A phenylalanine on a helix of the target, a toxin from Capnocytophaga, lay amid the binding site, with other aromatic residues nearby and charged ones around them. All structures and outcomes described here were computed from predicted complexes and their interfaces, not measured.

Target sequence: MNYKFKATPNFAKELKTLAKKYKSLKQDIEELKKEYEENPLLGNSLGGGYRKIRLKISSKKQGKRGGARVITHEVILNIATDEETTSVLLISIYDKSDFSTIDITPFKDFVKEYREQEEENLKNK

Starting 72-residue minibinder: QRFKTLAAYWYKKLQLFRIFQRVAEEEGLPPVASDPETSRIFEEVLDEAEDEDLSDEEAEAVARELIRRAQQ

The predicted pose of the binder on its target:
């Protein structure tokens, strides 16, 4: 199974902000990508290819049940090879202590528009 | 913090994304998802605008200014 991870600019900004507080966080994300490839059922499905993944923040040492959450969206791509590639879009990362509820409606609208741009770009290559 | 729910926070990001995409197209930039430089400029827009209570017109002005700076 081939995996392709891509971060949205929104995720990149959120990660940059949180990484100022938690110095391990960029490495924690790299470990998450590896864990995702080894366990394709990682996290909780939110439907429609969306997942909420609990991320333990290695540098956050105080009662760490309140780690970060990562929202992802995945689709299977049929590229011009015989192997399937799973495209995983990293949408959002947030500290659980900053947000208490999730409604994925705005993510769906964003992801639809973002992936339409991806699809159009691939056709032009 | 400023937003009580993640959804409310992300509706602001969606507003900014749509405004930026329109301005970027007008300025001749490729889409955010297909161009790293366009994506980087949009990240700067998020840095400046997502925590502000900006009107659509004000957010558009931020986007135009950051695109102008990046193209110099």
């Amino acid at each position: 199974m081939n995996y392709k991870f891509k971060a949205t600019p929104n995720f990149a900004k959120e990660l940059k902000t949180l990484a100022k507080k938690y110095k391990s966080l960029k490495q924690d994300i790299e470990e998450l990508k590896k864990e995702y490839e080894e366990n394709p059922l990682l996290g909780n499905s939110l439907g429609g290819g969306y997942r909420k993944i609990r991320l333990k923040i290695s540098s956050k040492k105080q009662g760490k049940r309140g780690g970060a959450r990562v929202i992802t969206h995945e689709v299977i791509l049929n590229i011009a090879t015989d192997e399937e590639t799973t495209s995983v879009l990293l949408i959002s990362i947030y500290d659980k202590s900053d947000f208490s509820t999730i409604d994925i409606t705005p993510f769906k609208d964003f992801v639809k528009e973002y992936r339409e741009q991806e699809e159009e770009n691939l056709k032009n290559k | 913090q400023r937003f009580k729910t993640l959804a409310a926070y992300w509706y602001k990001k969606l507003q900014l994304f749509r405004i930026f995409q329109r301005v970027a197209e007008e300025e001749g930039l490729p889409p955010v998802a297909s161009d790293p430089e366009t994506s980087r400029i949009f990240e700067e827009v998020l840095d400046e605008a997502e925590d502000e209570d900006l009107s659509d017109e004000e957010a558009e002005a931020v986007a135009r200014e950051l695109i102008r700076r990046a193209q110099q």

The binder's first helix lay across that residue, target Phe110. The following loop met target Gln117, and the second helix faced target Pro9 to Lys16. Each round modified the best design so far, called the reference.

## Round 1

The replacement p.Glu48Leu was predicted to come out about level with the reference, which was kept. Neither side chain at this second-helix position made steady contact with the target, consistent with the neutral result.

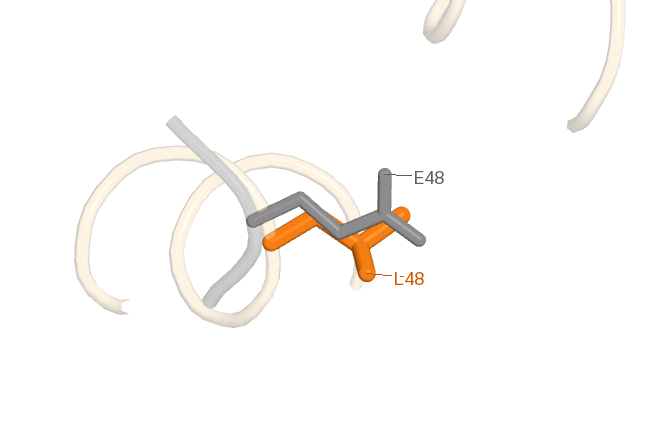
The p.Glu48Leu site, with the old side chain gray and the new one orange; target residues, blue in close-ups, are too distant to appear. Each close-up shows one of several predicted models, with close polar atoms joined by dashes; some don't hold up in repeat predictions, and the text doesn't count them.

## Round 2

Together, p.Phe17Glu and p.Phe42Gln made the binder far less sticky in the model. The original rings had rested on target Phe110 and Tyr114, and on Pro9, respectively. The variant could not be placed reliably, perhaps because polar groups suited these nonpolar surfaces poorly.

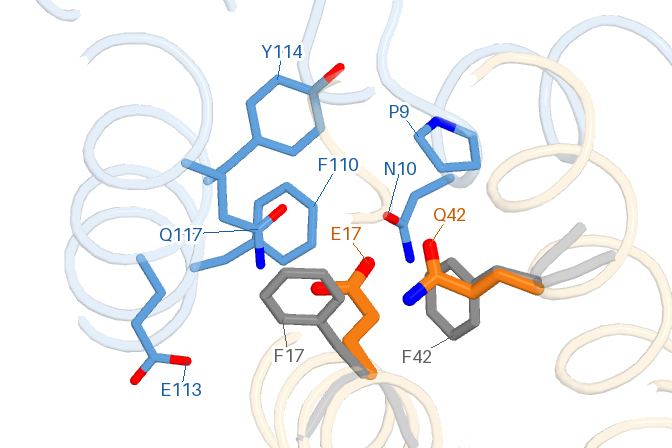
The p.Phe17Glu and p.Phe42Gln variant overlaid on the earlier pose, near target Pro9, Phe110 and Tyr114.

## Round 3

The predicted effect of p.Leu46Tyr on binding was a large reduction. This second-helix leucine had fitted against target Asn10 and Lys13. Tyrosine may have been too bulky, although no dependable pose emerged to show this.

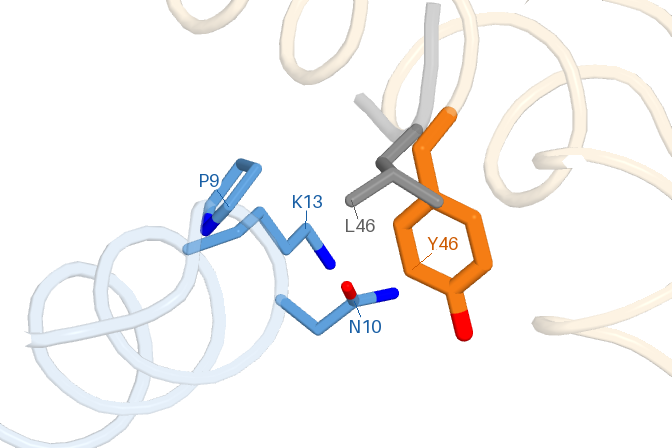
The p.Leu46Tyr variant overlaid on the earlier pose, near target Pro9, Asn10 and Lys13.

## Round 4

Relative to the reference, p.Leu6Phe, p.Lys13Gln, p.Gln21Lys and p.Ala33Gly together strengthened the predicted association and were carried forward. Binder Phe6 met the same target residues as leucine (Tyr94, Phe99, Ile102 and Phe107), possibly filling this aromatic pocket better. Binder Lys21 gained a salt bridge to target Glu113, while binder Gln13 gave up one to target Glu14, which now hydrogen-bonded to binder Tyr9. The loop glycine lost alanine's packing. No single replacement could be credited.

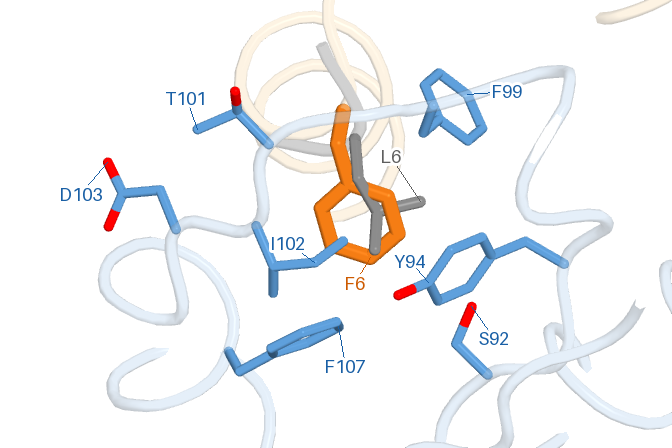
The p.Leu6Phe site among target Tyr94, Phe99, Ile102 and Phe107.

## Round 5

With p.Leu14Lys, the binder was expected to fall far behind the reference. The first-helix leucine had covered target Asp109 and Phe110, and the variant had no trustworthy pose. Burying a charge against the ring probably outweighed any attraction to the aspartate.

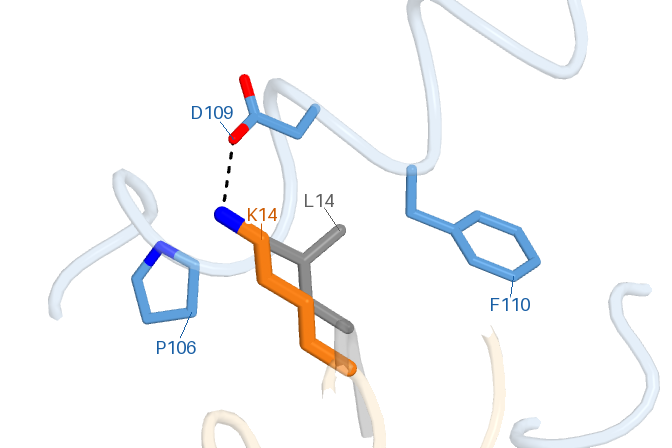
The p.Leu14Lys site beside target Pro106, Asp109 and Phe110.

## Round 6

The reversion p.Gly33Ala rendered the modelled binder stickier and entered the reference. Alanine kept the backbone hydrogen bond to target Lys6, recovered another to Gln117, and again packed against Tyr114 and Gln117. Its methyl group probably both filled space and steadied the loop, suggesting that round 4 had succeeded despite the glycine.

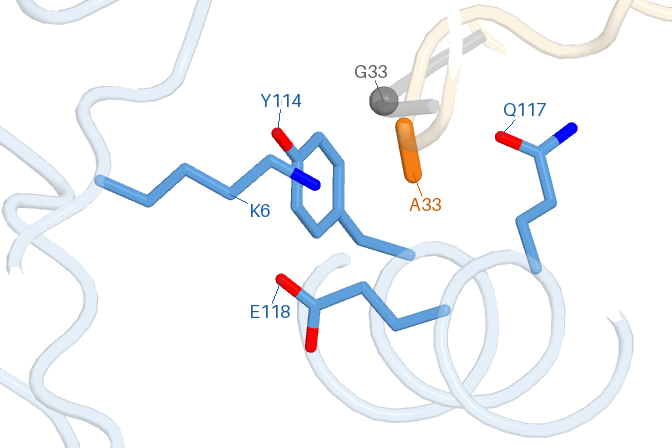
The p.Gly33Ala site with target Lys6, Tyr114, Gln117 and Glu118.

## Round 7

The joint effect of p.Phe6Leu, p.Gln13Lys, p.Lys21Gln and p.Glu43Gln was a large reduction in computed binding. The first three undid the remaining round 4 replacements. In the second helix, Gln43 only grazed target Ala12 and Lys13, where glutamate had packed, and lacked the salt bridge to target Lys16. Looser packing here and in the aromatic pocket may have contributed.

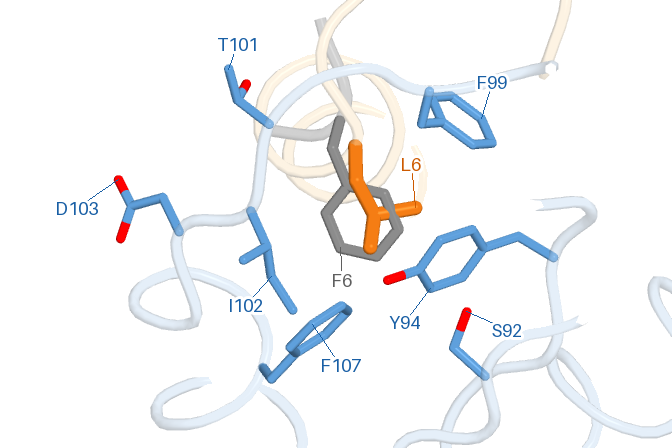
The p.Phe6Leu site among target Tyr94, Phe99, Ile102 and Phe107.

## Round 8

Compared with the reference, p.Leu46Ser greatly weakened the predicted association. Serine hydrogen-bonded to target Lys13 but surrendered leucine's packing against Pro9, Asn10 and Lys13. Taken with round 3, this suggested a need for a medium-sized nonpolar side chain.

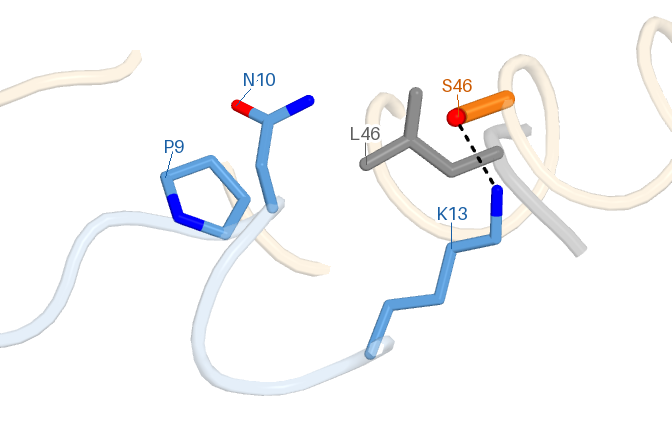
The p.Leu46Ser site beside target Pro9, Asn10 and Lys13.

## Round 9

The pair p.Tyr9Asn and p.Tyr11Ala was predicted to finish behind the reference. Binder Asn9 touched target Phe99 but lost tyrosine's hydrogen bond and packing with Glu14, while binder Ala11 scarcely reached target Pro106. Either shortened side chain on the first helix could have been responsible.

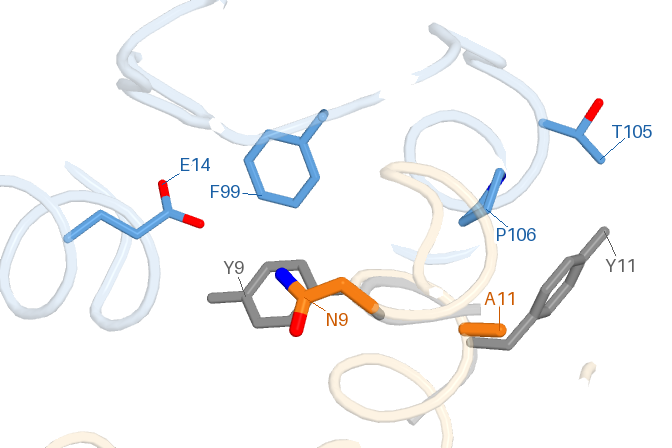
The p.Tyr9Asn and p.Tyr11Ala sites with target Glu14, Phe99 and Pro106.

## Round 10

Combining p.Tyr9Gly, p.Gln13Ser, p.Phe17Met and p.Arg18His left the binder far less sticky by prediction. No reliable pose was found. The replacements removed the tyrosine bonded to target Glu14, the ring on target Phe110 and the arginine paired with target Asp109 and Glu113. Glycine may also have loosened the first helix, but these effects could not be separated.

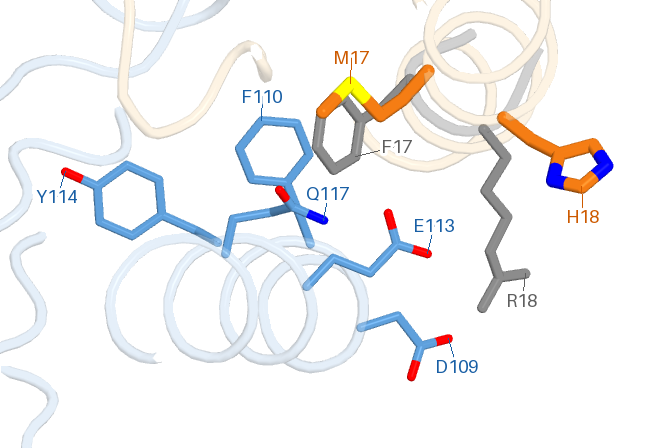
The p.Phe17Met and p.Arg18His sites with target Asp109, Phe110, Glu113 and Tyr114.

## Round 11

The computed effect of p.Lys21Ser with p.Glu43Tyr was an improvement in binding, and both joined the reference. Binder Ser21 exchanged the salt bridge to target Glu113 for a hydrogen bond to Gln117. Binder Tyr43 kept the packing on target Ala12 and Lys13 without the bridge to Lys16. Elsewhere, binder Phe17 gained contact with target Gln117, and binder Ala33 with target Glu118. Closer fit apparently compensated for the lost charge pairs, though neither replacement was tested alone.

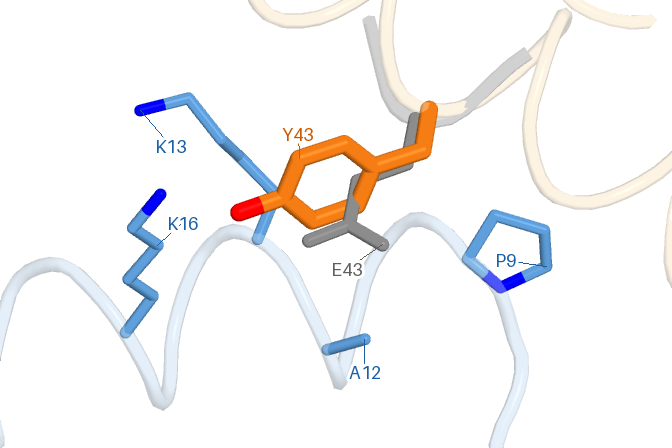
The p.Glu43Tyr site beside target Pro9, Ala12, Lys13 and Lys16.

## Round 12

Against the reference, p.Phe6Tyr and p.Arg18Tyr sharply weakened the modelled association. Binder Tyr6 stayed in the pocket and added a hydrogen bond to target Ser92. Binder Tyr18 still touched target Glu113 but could not form arginine's salt bridges to it and Asp109. The cost may have come from that lost charge, from burying a hydroxyl, or from both.

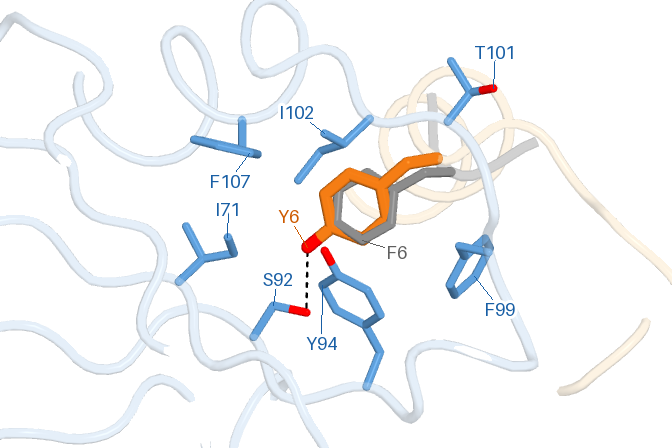
The p.Phe6Tyr site among target Ser92, Tyr94, Phe99 and Phe107.

## Round 13

A binder carrying p.Phe17Tyr was expected to trail the reference. The ring remained on target Phe110 and Tyr114, and tyrosine gained a hydrogen bond to target Gln117. However, binder Ser21 and the Val32 backbone lost theirs to the same glutamine, suggesting that the hydroxyl disrupted an existing network.

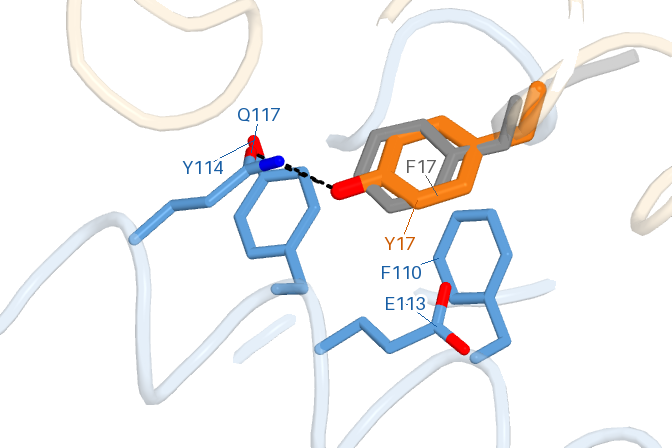
The p.Phe17Tyr site with target Phe110, Glu113, Tyr114 and Gln117.

## Round 14

In the model, p.Phe6Leu, p.Gln13Tyr, p.Tyr43Asp and p.Asp47Ser made the binder much less sticky. Binder Leu6 still occupied the pocket, and binder Tyr13 packed against target Asn10 where glutamine had hydrogen-bonded. Binder Asp43 lost the packing on target Ala12 and Lys13, and binder Ser47 lost the salt bridge to that lysine. A looser second helix was one plausible cause.

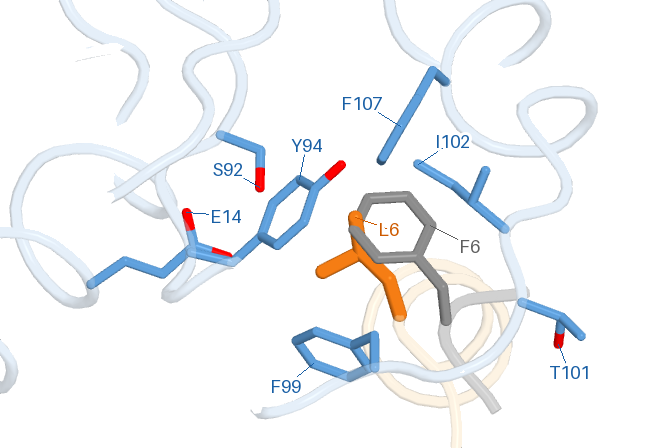
The p.Phe6Leu site with target Glu14, Tyr94, Phe99 and Phe107.

## Round 15

The effect of p.Trp10Phe on predicted binding was a steep reduction. The smaller first-helix ring still met target Ile91, Pro106, Phe107 and Phe110 but no longer reached Asn10 or Ser92. The full span of the indole therefore appeared important.

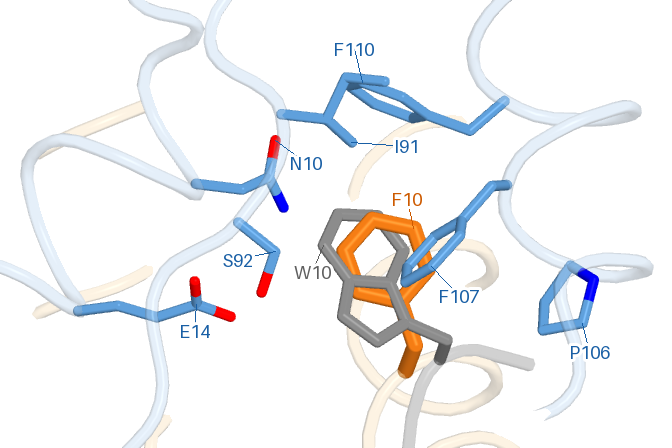
The p.Trp10Phe site among target Asn10, Ile91, Ser92, Phe107 and Phe110.

## Round 16

Relative to the reference, p.Phe17Gly with p.Phe42Met greatly weakened the computed association. The variant had no credible placement. As in round 2, the rings covering target Phe110, Tyr114 and Pro9 were removed together, so their individual importance remained unresolved.

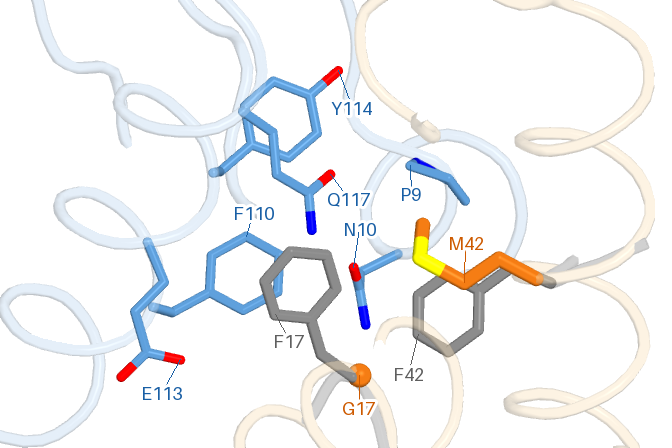
The p.Phe17Gly and p.Phe42Met variant overlaid on the earlier pose, near target Pro9, Phe110 and Tyr114.

## Round 17

The set p.Trp10His, p.Gln13Phe, p.Phe17Leu and p.Phe42Leu was predicted to land far behind the reference. Its pose was too uncertain to interpret. Smaller side chains at binder positions 10, 17 and 42 probably covered target Phe110 and Pro9 less well, and binder Phe13 could not supply glutamine's hydrogen bond to target Asn10.

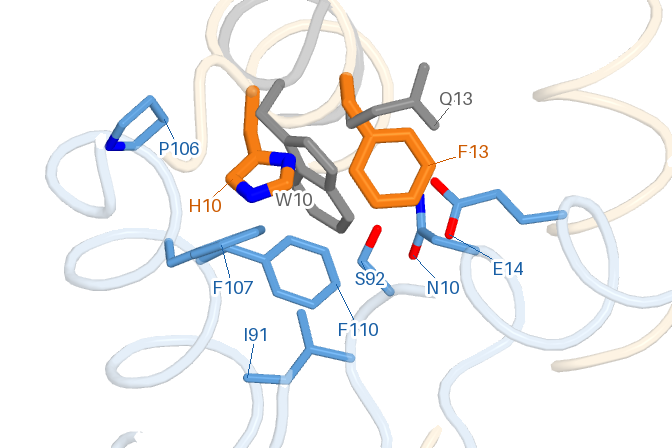
The p.Trp10His and p.Gln13Phe sites overlaid on the earlier pose, near target Asn10, Glu14, Ile91 and Phe110.

## The resulting design

The round 11 design was the best overall, with a confidently modelled interface and far better predicted binding than the start. It carried p.Leu6Phe, p.Lys13Gln, p.Gln21Ser and p.Glu43Tyr.

Final sequence: QRFKTFAAYWYKQLQLFRIFSRVAEEEGLPPVASDPETSRIFYEVLDEAEDEDLSDEEAEAVARELIRRAQQ

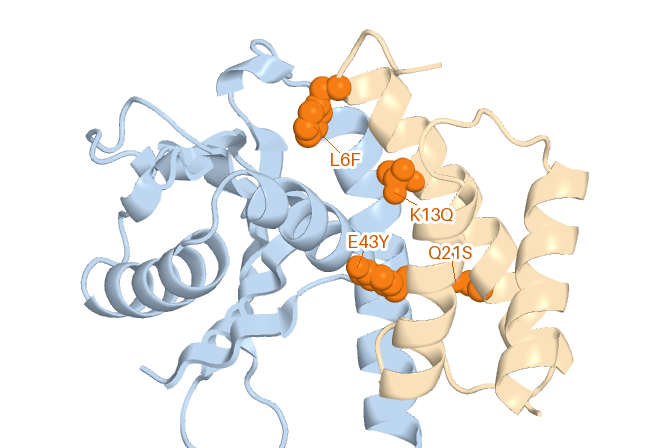
The final complex, with the target pale blue, the binder pale orange and side chains differing from the start as orange spheres.

## What the target favored

The predictions favored a hydrophobic face on the binder's first helix, with Phe6 in the aromatic pocket and Trp10, Leu14 and Phe17 around target Phe110. They also favored alanine over glycine at loop position 33, and leucine at position 46 of the second helix. Single replacements supported the choices at positions 10, 14, 17, 33 and 46.

Support for binder Phe6 came only from combined replacements, as did that for rings at positions 42 and 43 over target Pro9, Ala12 and Lys13. The same caution applied to the polar rim, where binder Tyr9, Gln13, Arg18, Ser21 and Asp47 met target Glu14, Asn10, Glu113, Gln117 and Lys13, respectively.

The predictions disfavored a charge at binder position 14, a smaller ring at 10, a hydroxyl on the ring at 17, and either a small polar or a bulky aromatic residue at 46. A new hydrogen bond did not appear to pay when it displaced packing or existing bonds.